Designing a minibinder against RuvC

The site on this target poses a problem of mixed chemistry. Its helices and loops present nonpolar side chains among lysines, histidines, serines and exposed backbone groups. A binder has to cover the greasy parts while leaving the polar ones with partners, whether its own atoms or water. The target is the crossover junction endodeoxyribonuclease RuvC from Alphaproteobacteria, an enzyme that cuts Holliday junctions in DNA.

Target sequence: MLVLGLDPGLNNTGWGLIRVSGSALSHVDNGVIKISNKNTLPERLSLIYQSLLKIVESYSPNSAAVEEVFLNKNPNSTLKLGQARGISLLVPANYGIPVSEYSSTKIKKSLVGKGHAEKEQVRVMVKHLLPGCIINGYDAADALAVAICHSHYSTSATNLSINLKANK

Starting binder, 73 residues: QEFDFARLIADEEAFRRFARRQVRAYYRDNGLPVEEAEPYVDFYVENPELFLRFYRAYLAQRRRRRAARRRRQ

The two are predicted to dock like this:
């Protein structure tokens, strides 16, 4: 099972791919989509779209996971982040790929065991839980964390469904 | 004897030596530069519960590698 994790951003969109086989996790690929702020907003959104399209077409992930947007004090940056995030949802959905969303708190709890953990702690655990991976930037590490988080919750949801069937 | 994590972390110098050996072994086993492991020794001494998460995952990786080798024989 191939899981695509996405850390949306207008300037930097992190992406990471892991393979899940039972309880085993392995790194497949990762990177950062970097978009110049000298481009217009429509151009930036189009470049994010085209880059994500190439990733989805190249790897054909079985599921995708995207970090939820946290509202901040700056409404303009929240709006722009929401626009970039929308592209991260749209591209997998257009290919019929199931998309799940996870809060920063859930991702941190999944990787570190506590929801208010520092991002650096999460990134160290990503590096050391995925054997032998070379991570191409902080946004890529954050995207891999989303993918690992998704693998944990997907496994739990499957186990719950099996248990409900067994009780019938 | 069962692994006793509480005893392991009670002596910081002993824990630091153990953590260094395990993180370096992880780097070596995965073809990573072993010298890059050193900053993470301090990290794990400051965060023993995270070391436990790492160590359990590393042991599971080692078991899977041993099992794969047996299937080729």
């Amino acid at each position: 099972m191939l899981v695509l994790g996405l850390d949306p951003g207008l300037n930097n969109t992190g992406w990471g791919l892991i393979r899940v086989s039972g309880s085993a996790l392995s790194h497949v690929d990762n990177g950062v989509i970097k978009i110049s702020n000298k481009n217009t907003l429509p151009e930036r959104l189009s470049l994010i779209y085209q880059s994500l399209l190439k990733i989805v077409e190249s790897y054909s992930p079985n599921s995708a996971a995207v970090e939820e947007v946290f509202l901040n004090k700056n409404p303009n940056s929240t709006l722009k982040l929401g626009q970039a995030r929308g592209i991260s949802l749209l591209v997998p959905a257009n290919y019929g790929i199931p998309v799940s969303e996870y809060s920063s708190t859930k991702i941190k709890k999944s990787l570190v065991g506590k929801g208010h953990a520092e991002k650096e702690q999460v990134r160290v655990m990503v590096k050391h839980l995925l054997p032998g991976c070379i991570i191409n930037g902080y946004d890529a590490a954050d995207a891999l964390a989303v993918a690992i988080c998704h693998s944990h919750y997907s496994t739990s949801a499957t186990n719950l469904s099996i248990n409900l069937k067994a009780n019938k | 004897q069962e692994f006793d994590f509480a005893r392991l972390i009670a002596d910081e110098e002993a824990f630091r030596r153990f953590a260094r050996r395990q993180v370096r072994a992880y780097y070596r086993d995965n073809g990573l530069p072993v010298e890059e492991a050193e900053p993470y020794v301090d990290f794990y001494v400051e965060n023993p519960e995270l070391f436990l998460r790492f160590y359990r995952a590393y042991l599971a990786q080692r078991r899977r590698r041993r099992a794969a080798r047996r299937r080729r024989q």

Every structure here is modelled, and every effect on binding is a computed judgment of the modelled interface, with nothing measured.

The starting binder meets the target with helices 2, 3 and 4. Its Y26, Y27, Y40, Y44 and F54 gather around target H128, while its F43 and L50 lie against the stretch from target Q121 to M125. Each trial alters the current lead, the best design so far, and is compared with it.

Trial 1. The change is R to H at position 53, in binder helix 4, and predicted binding is far weaker. R53 lies against target V112 and hydrogen bonds to its backbone. The histidine variant cannot be placed on the target with confidence, so there are no new contacts to read. A shorter, mostly uncharged side chain may be unable to replace that bond in these surroundings. The starting design remains the current lead.

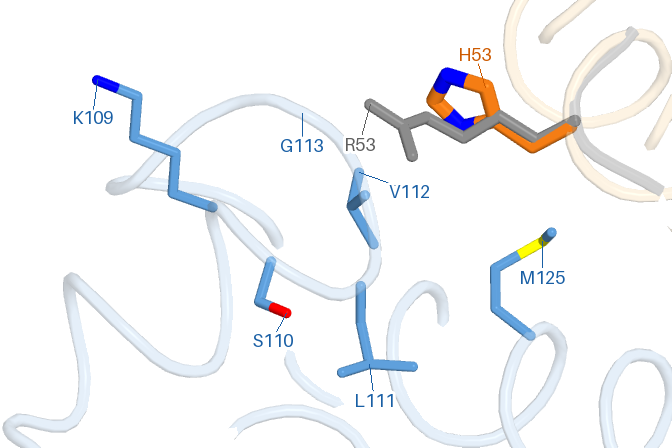
R to H at position 53 near target S110, V112 and G113, with the variant overlaid on the earlier pose, the old side chain gray, the new one orange and target residues blue. These views use one predicted model apiece and draw its polar contacts as dashes; the text counts only contacts that most of the models share.

Trial 2. V to S at position 23, in helix 2, comes with L to F at position 32, in the following loop. The calculation strongly disfavors the pair. In the current lead, V23 only grazes target H128 and L32 rests on target G132. Serine gives up nonpolar surface and tends to stabilize helices poorly, while phenylalanine needs more room than leucine. With no reliable pose, neither change can be singled out, and both are dropped.

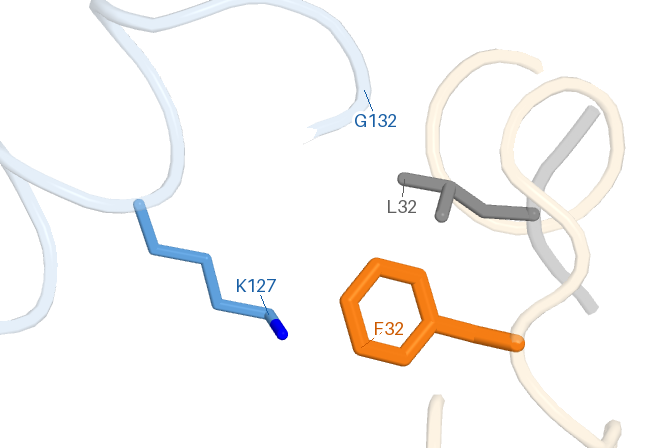
L to F at position 32 near target K127 and G132, with the variant overlaid on the earlier pose.

Trial 3. Helix 4 takes R to S at position 53 and R to A at position 64, for a large predicted loss. The arginines contact target V112 and A24, respectively, and both replacements are much shorter. Losing reach at two points along one helix could loosen its hold, although the variant's placement is too uncertain to confirm this. The current lead stands.

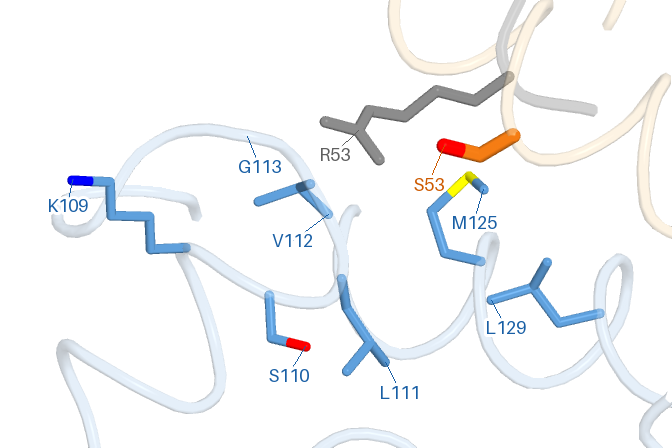
R to S at position 53, with target S110, V112, G113 and M125.

Trial 4. This variant combines V to Y at position 23, F to I at position 43 and R to D at position 64. It is far inferior by the score and has no dependable pose. The changes put a large ring beside target H128, take from helix 3 the ring that covers target Q121 and V124, and reverse a charge near target A24. Any of them could be responsible, and none is kept.

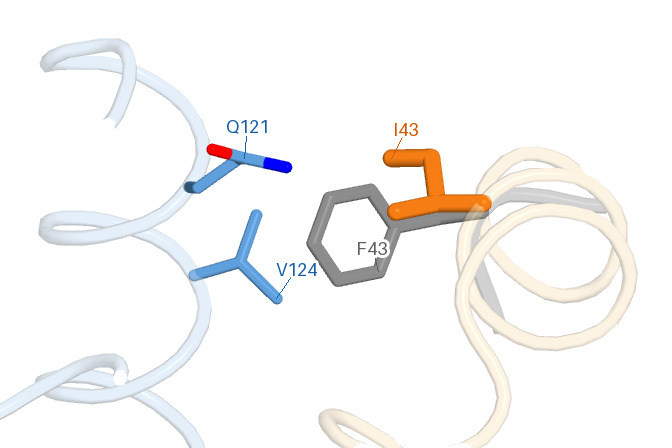
F to I at position 43 beside target Q121 and V124, with the variant overlaid on the earlier pose.

Trial 5. With Y to I at position 27, in helix 2, the design is predicted to bind much more weakly. Y27 both leans on target H128 and hydrogen bonds to it. Isoleucine has neither the flat ring nor the hydroxyl, and the model finds no convincing pose. The loss belongs to this change alone, though we cannot tell which feature of tyrosine matters more. Y27 stays.

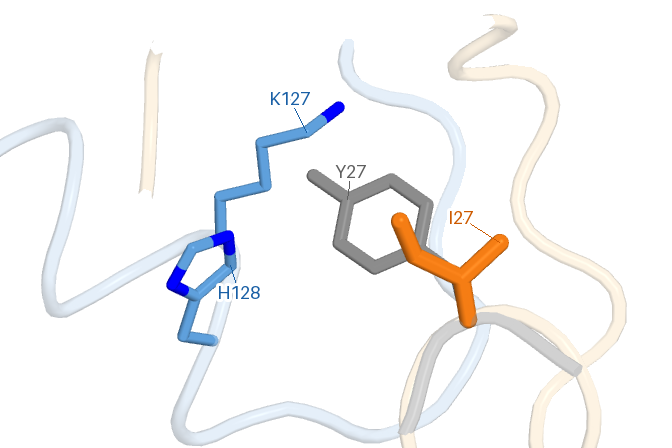
Y to I at position 27 beside target K127 and H128, with the variant overlaid on the earlier pose.

Trial 6. The changes are L to F at position 32, L to I at position 50 and R to H at position 53, and predicted binding is stronger. F32 keeps target G132 and adds P131, whose ring suits an aromatic partner. I50 touches target V112, Q121 and M125, as leucine does. H53 lies against target V112 and G113 and bonds to the backbone of S110, replacing arginine's bond to V112. Elsewhere, binder Y26 trades a backbone bond with target H128 for one with L129, binder Y27 loses its bond to H128 but meets P131, and binder F43 reaches M125. Recall that H53 and F32 each appear in an earlier variant with a large predicted loss. Their value seems to depend on context, perhaps on a slight reseating of the binder, and no single change can take the credit. All three enter the current lead.

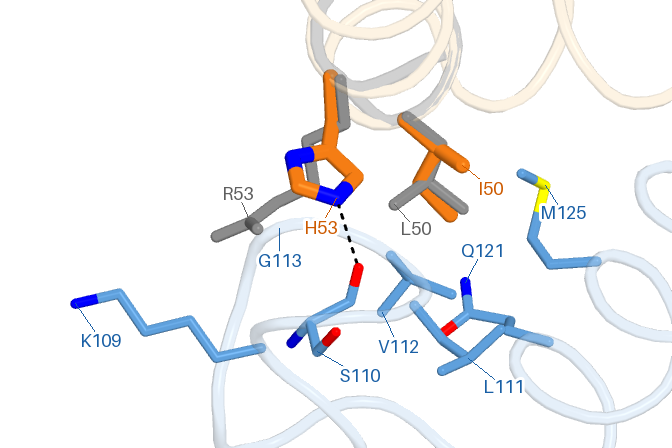
R to H at position 53 and L to I at position 50 near target S110, V112, G113, Q121 and M125, with the old binder overlaid on the new pose.

Trial 7. A to L at position 57, in helix 4, yields a predicted gain. Alanine has no lasting contact with the target, whereas leucine reaches target H152. Binder V23 also settles against target H128. The likely explanation is that the longer nonpolar side chain fills space that a methyl group leaves empty. L57 is carried forward.

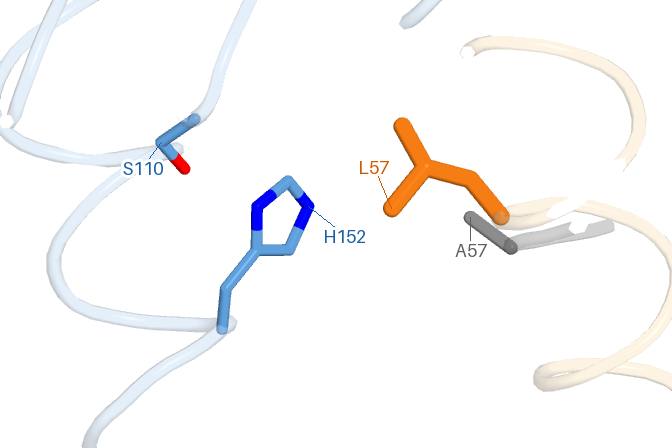
A to L at position 57, with target S110 and H152.

Trial 8. Y to E at position 26, L to I at position 57 and R to K at position 65 together make predicted binding much weaker. In the current lead, Y26 covers target L129 and P131 and bonds to the L129 backbone, L57 meets target H152, and R65 touches target S23. Glutamate would bring a charge to a nonpolar patch, and isoleucine branches closer to the backbone than leucine. These are plausible costs, but the variant has no trustworthy pose and the effects cannot be separated. The current lead is unchanged.

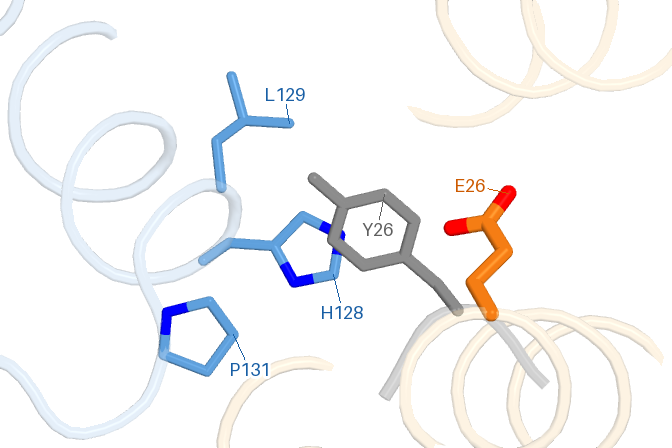
Y to E at position 26, with target H128, L129 and P131.

Trial 9. F to L at position 32 is paired with F to Y at position 54, in helix 4, and the calculation disfavors the result. L32 retains target P131 but loses G132. The ring at position 54 keeps target H128 and exchanges L129 for M125. Reduced coverage by the loop could explain the loss, as could a hydroxyl pushed among nonpolar groups. Both phenylalanines are retained.

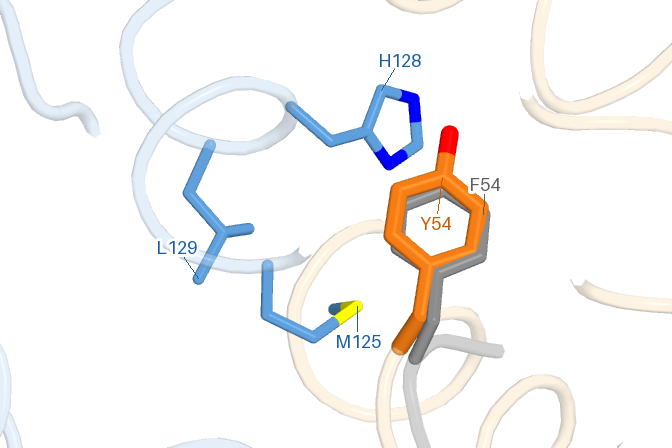
F to Y at position 54, with target M125, H128 and L129.

Trial 10. Further along helix 4 come A to V at position 60 and R to E at position 64. This design is superior by the score. Where alanine has no steady partner, V60 meets target A157 and T158. R64 simply touches target S23, whereas E64 also hydrogen bonds to its side chain and backbone, a natural role for a carboxylate. Binder H53 gains target I162, binder L57 gains target L129, and binder R56 forms a bond through its backbone to target S161. The helix appears more fully seated, though the share due to each change is unknown. Both join the current lead.

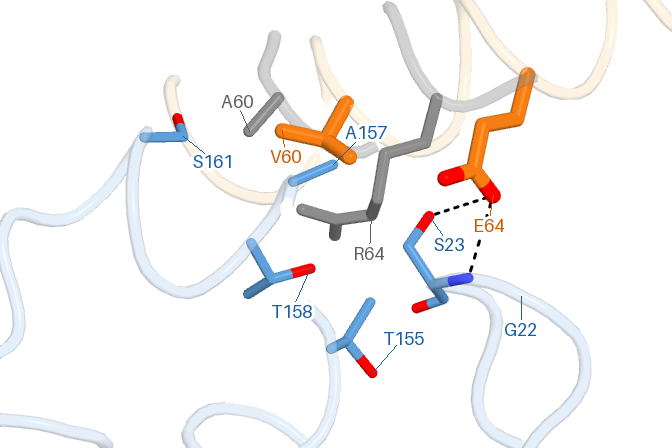
R to E at position 64 and A to V at position 60, with target S23, A157, T158 and S161.

Trial 11. Y to S at position 40, H to K at position 53 and L to M at position 57 bring a large predicted loss. Y40, in helix 3, spans target V124, K127 and H128, far more than serine could cover. Lysine replaces the ring bonded to target S110 with a positive charge near the target's own lysines. Methionine is a more flexible filler for the space among target L129, H152 and I162. The pose is too uncertain to apportion blame, and all three are discarded.

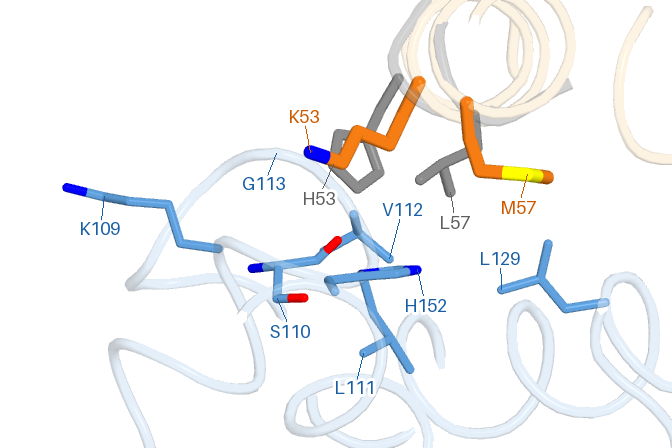
H to K at position 53 and L to M at position 57, with target S110, V112, L129 and H152.

Trial 12. After Y to F at position 26, predicted binding is about the same. Removing the hydroxyl removes the bond to the target L129 backbone, but the ring still covers L129 and P131 and now touches H128. This suggests that the ring does most of the work here. The current lead keeps Y26.

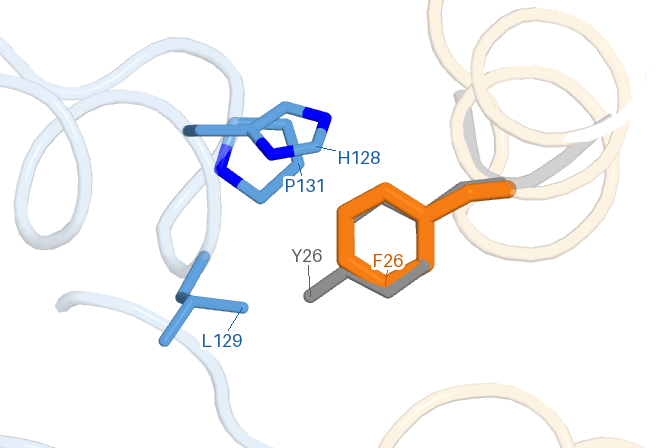
Y to F at position 26, with target H128, L129 and P131.

Trial 13. E to D at position 49, in helix 4, leaves the score essentially level. Either acid forms a salt bridge with target K114, and in the variant binder I50 also touches that lysine. A flexible lysine can presumably follow the shorter side chain. E49 remains.

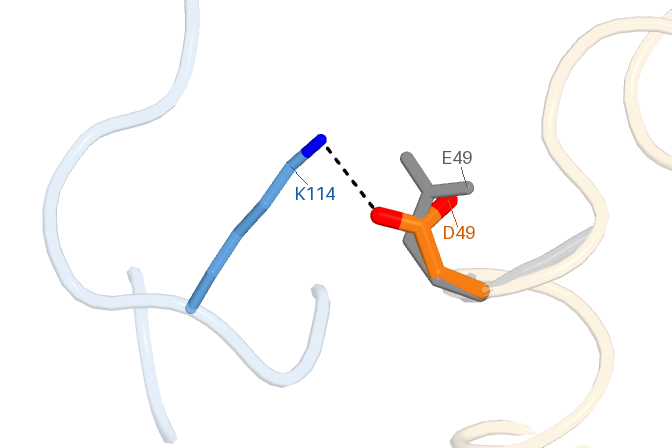
E to D at position 49, with target K114.

Trial 14. The calculation is indifferent to N to K at position 30, in helix 2. Asparagine only brushes target L25 and P131, whereas lysine lies against P131 and bonds to the L25 backbone. An added hydrogen bond need not pay, perhaps because water serves these groups equally well. The change is not adopted.

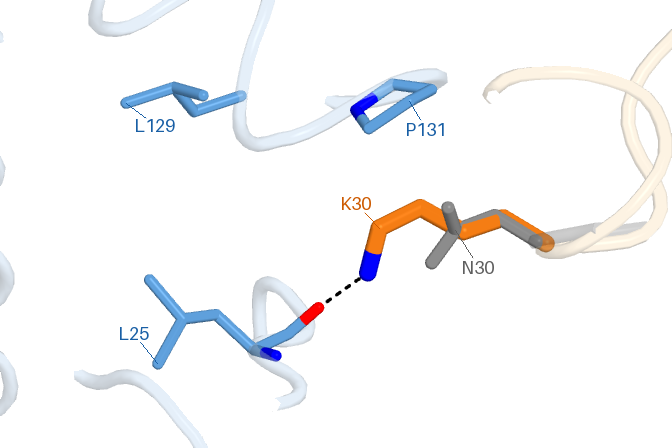
N to K at position 30, with target L25, L129 and P131.

Trial 15. Y to F at position 26 returns alongside Q to E at position 61, in helix 4, and the variant is predicted to bind far more weakly. The binder adopts a different pose. Q61 lies against target S23 and A24 and hydrogen bonds with S23, whereas E61 bonds to target H128 instead. The ring at position 26 leaves target L129 and P131 for M125 and H128. Since F26 alone is neutral, the evidence points to E61, at least in this pairing. Glutamate lacks the amide donor of glutamine and adds a charge, either of which might release the S23 loop. Neither change is kept.

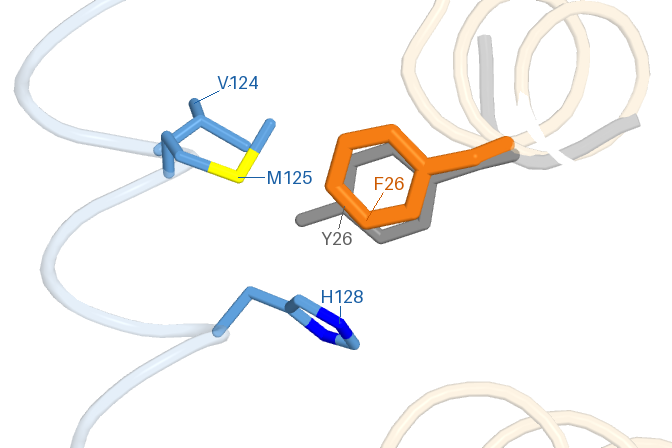
Y to F at position 26 near target V124, M125 and H128, with the old binder overlaid on the new pose.

The best design overall is the one from trial 10, which carries F32, I50, H53, L57, V60 and E64. Its modelled interface is confident, and it is far superior to the start by the score.

Final binder: QEFDFARLIADEEAFRRFARRQVRAYYRDNGFPVEEAEPYVDFYVENPEIFLHFYRLYLVQRRERRAARRRRQ

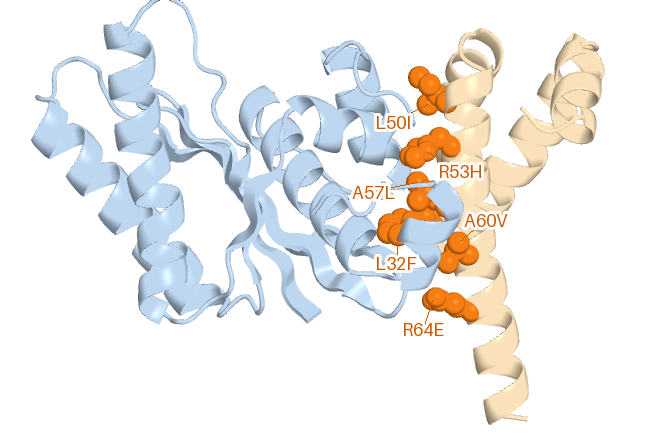
The whole final complex, with the target pale blue, the binder pale orange and the side chains that differ from the start as orange spheres.

For this target, the predictions favor aromatic cover over the surface from target V124 to G132, supplied by binder Y26, Y27, F32, Y40, F43, Y44 and F54. Position 26 accepts tyrosine or phenylalanine, whereas isoleucine is a poor substitute for Y27. Along helix 4, they favor nonpolar side chains that fill the gaps: I50 against target V112 and M125, L57 against L129, H152 and I162, and V60 against A157 and T158.

The favored polar contacts lie around this core. Binder N47 bonds to target Q121, either acid at position 49 pairs with target K114, and binder Q61 and E64 hold target S23. H53 suits the target S110 backbone, but is favored only in designs that also carry F32 and I50. The predictions argue against a charge at position 61 and, less directly because those changes come in groups, against replacing the interface rings with small or charged residues. They also caution against assuming that an extra hydrogen bond at the rim will help.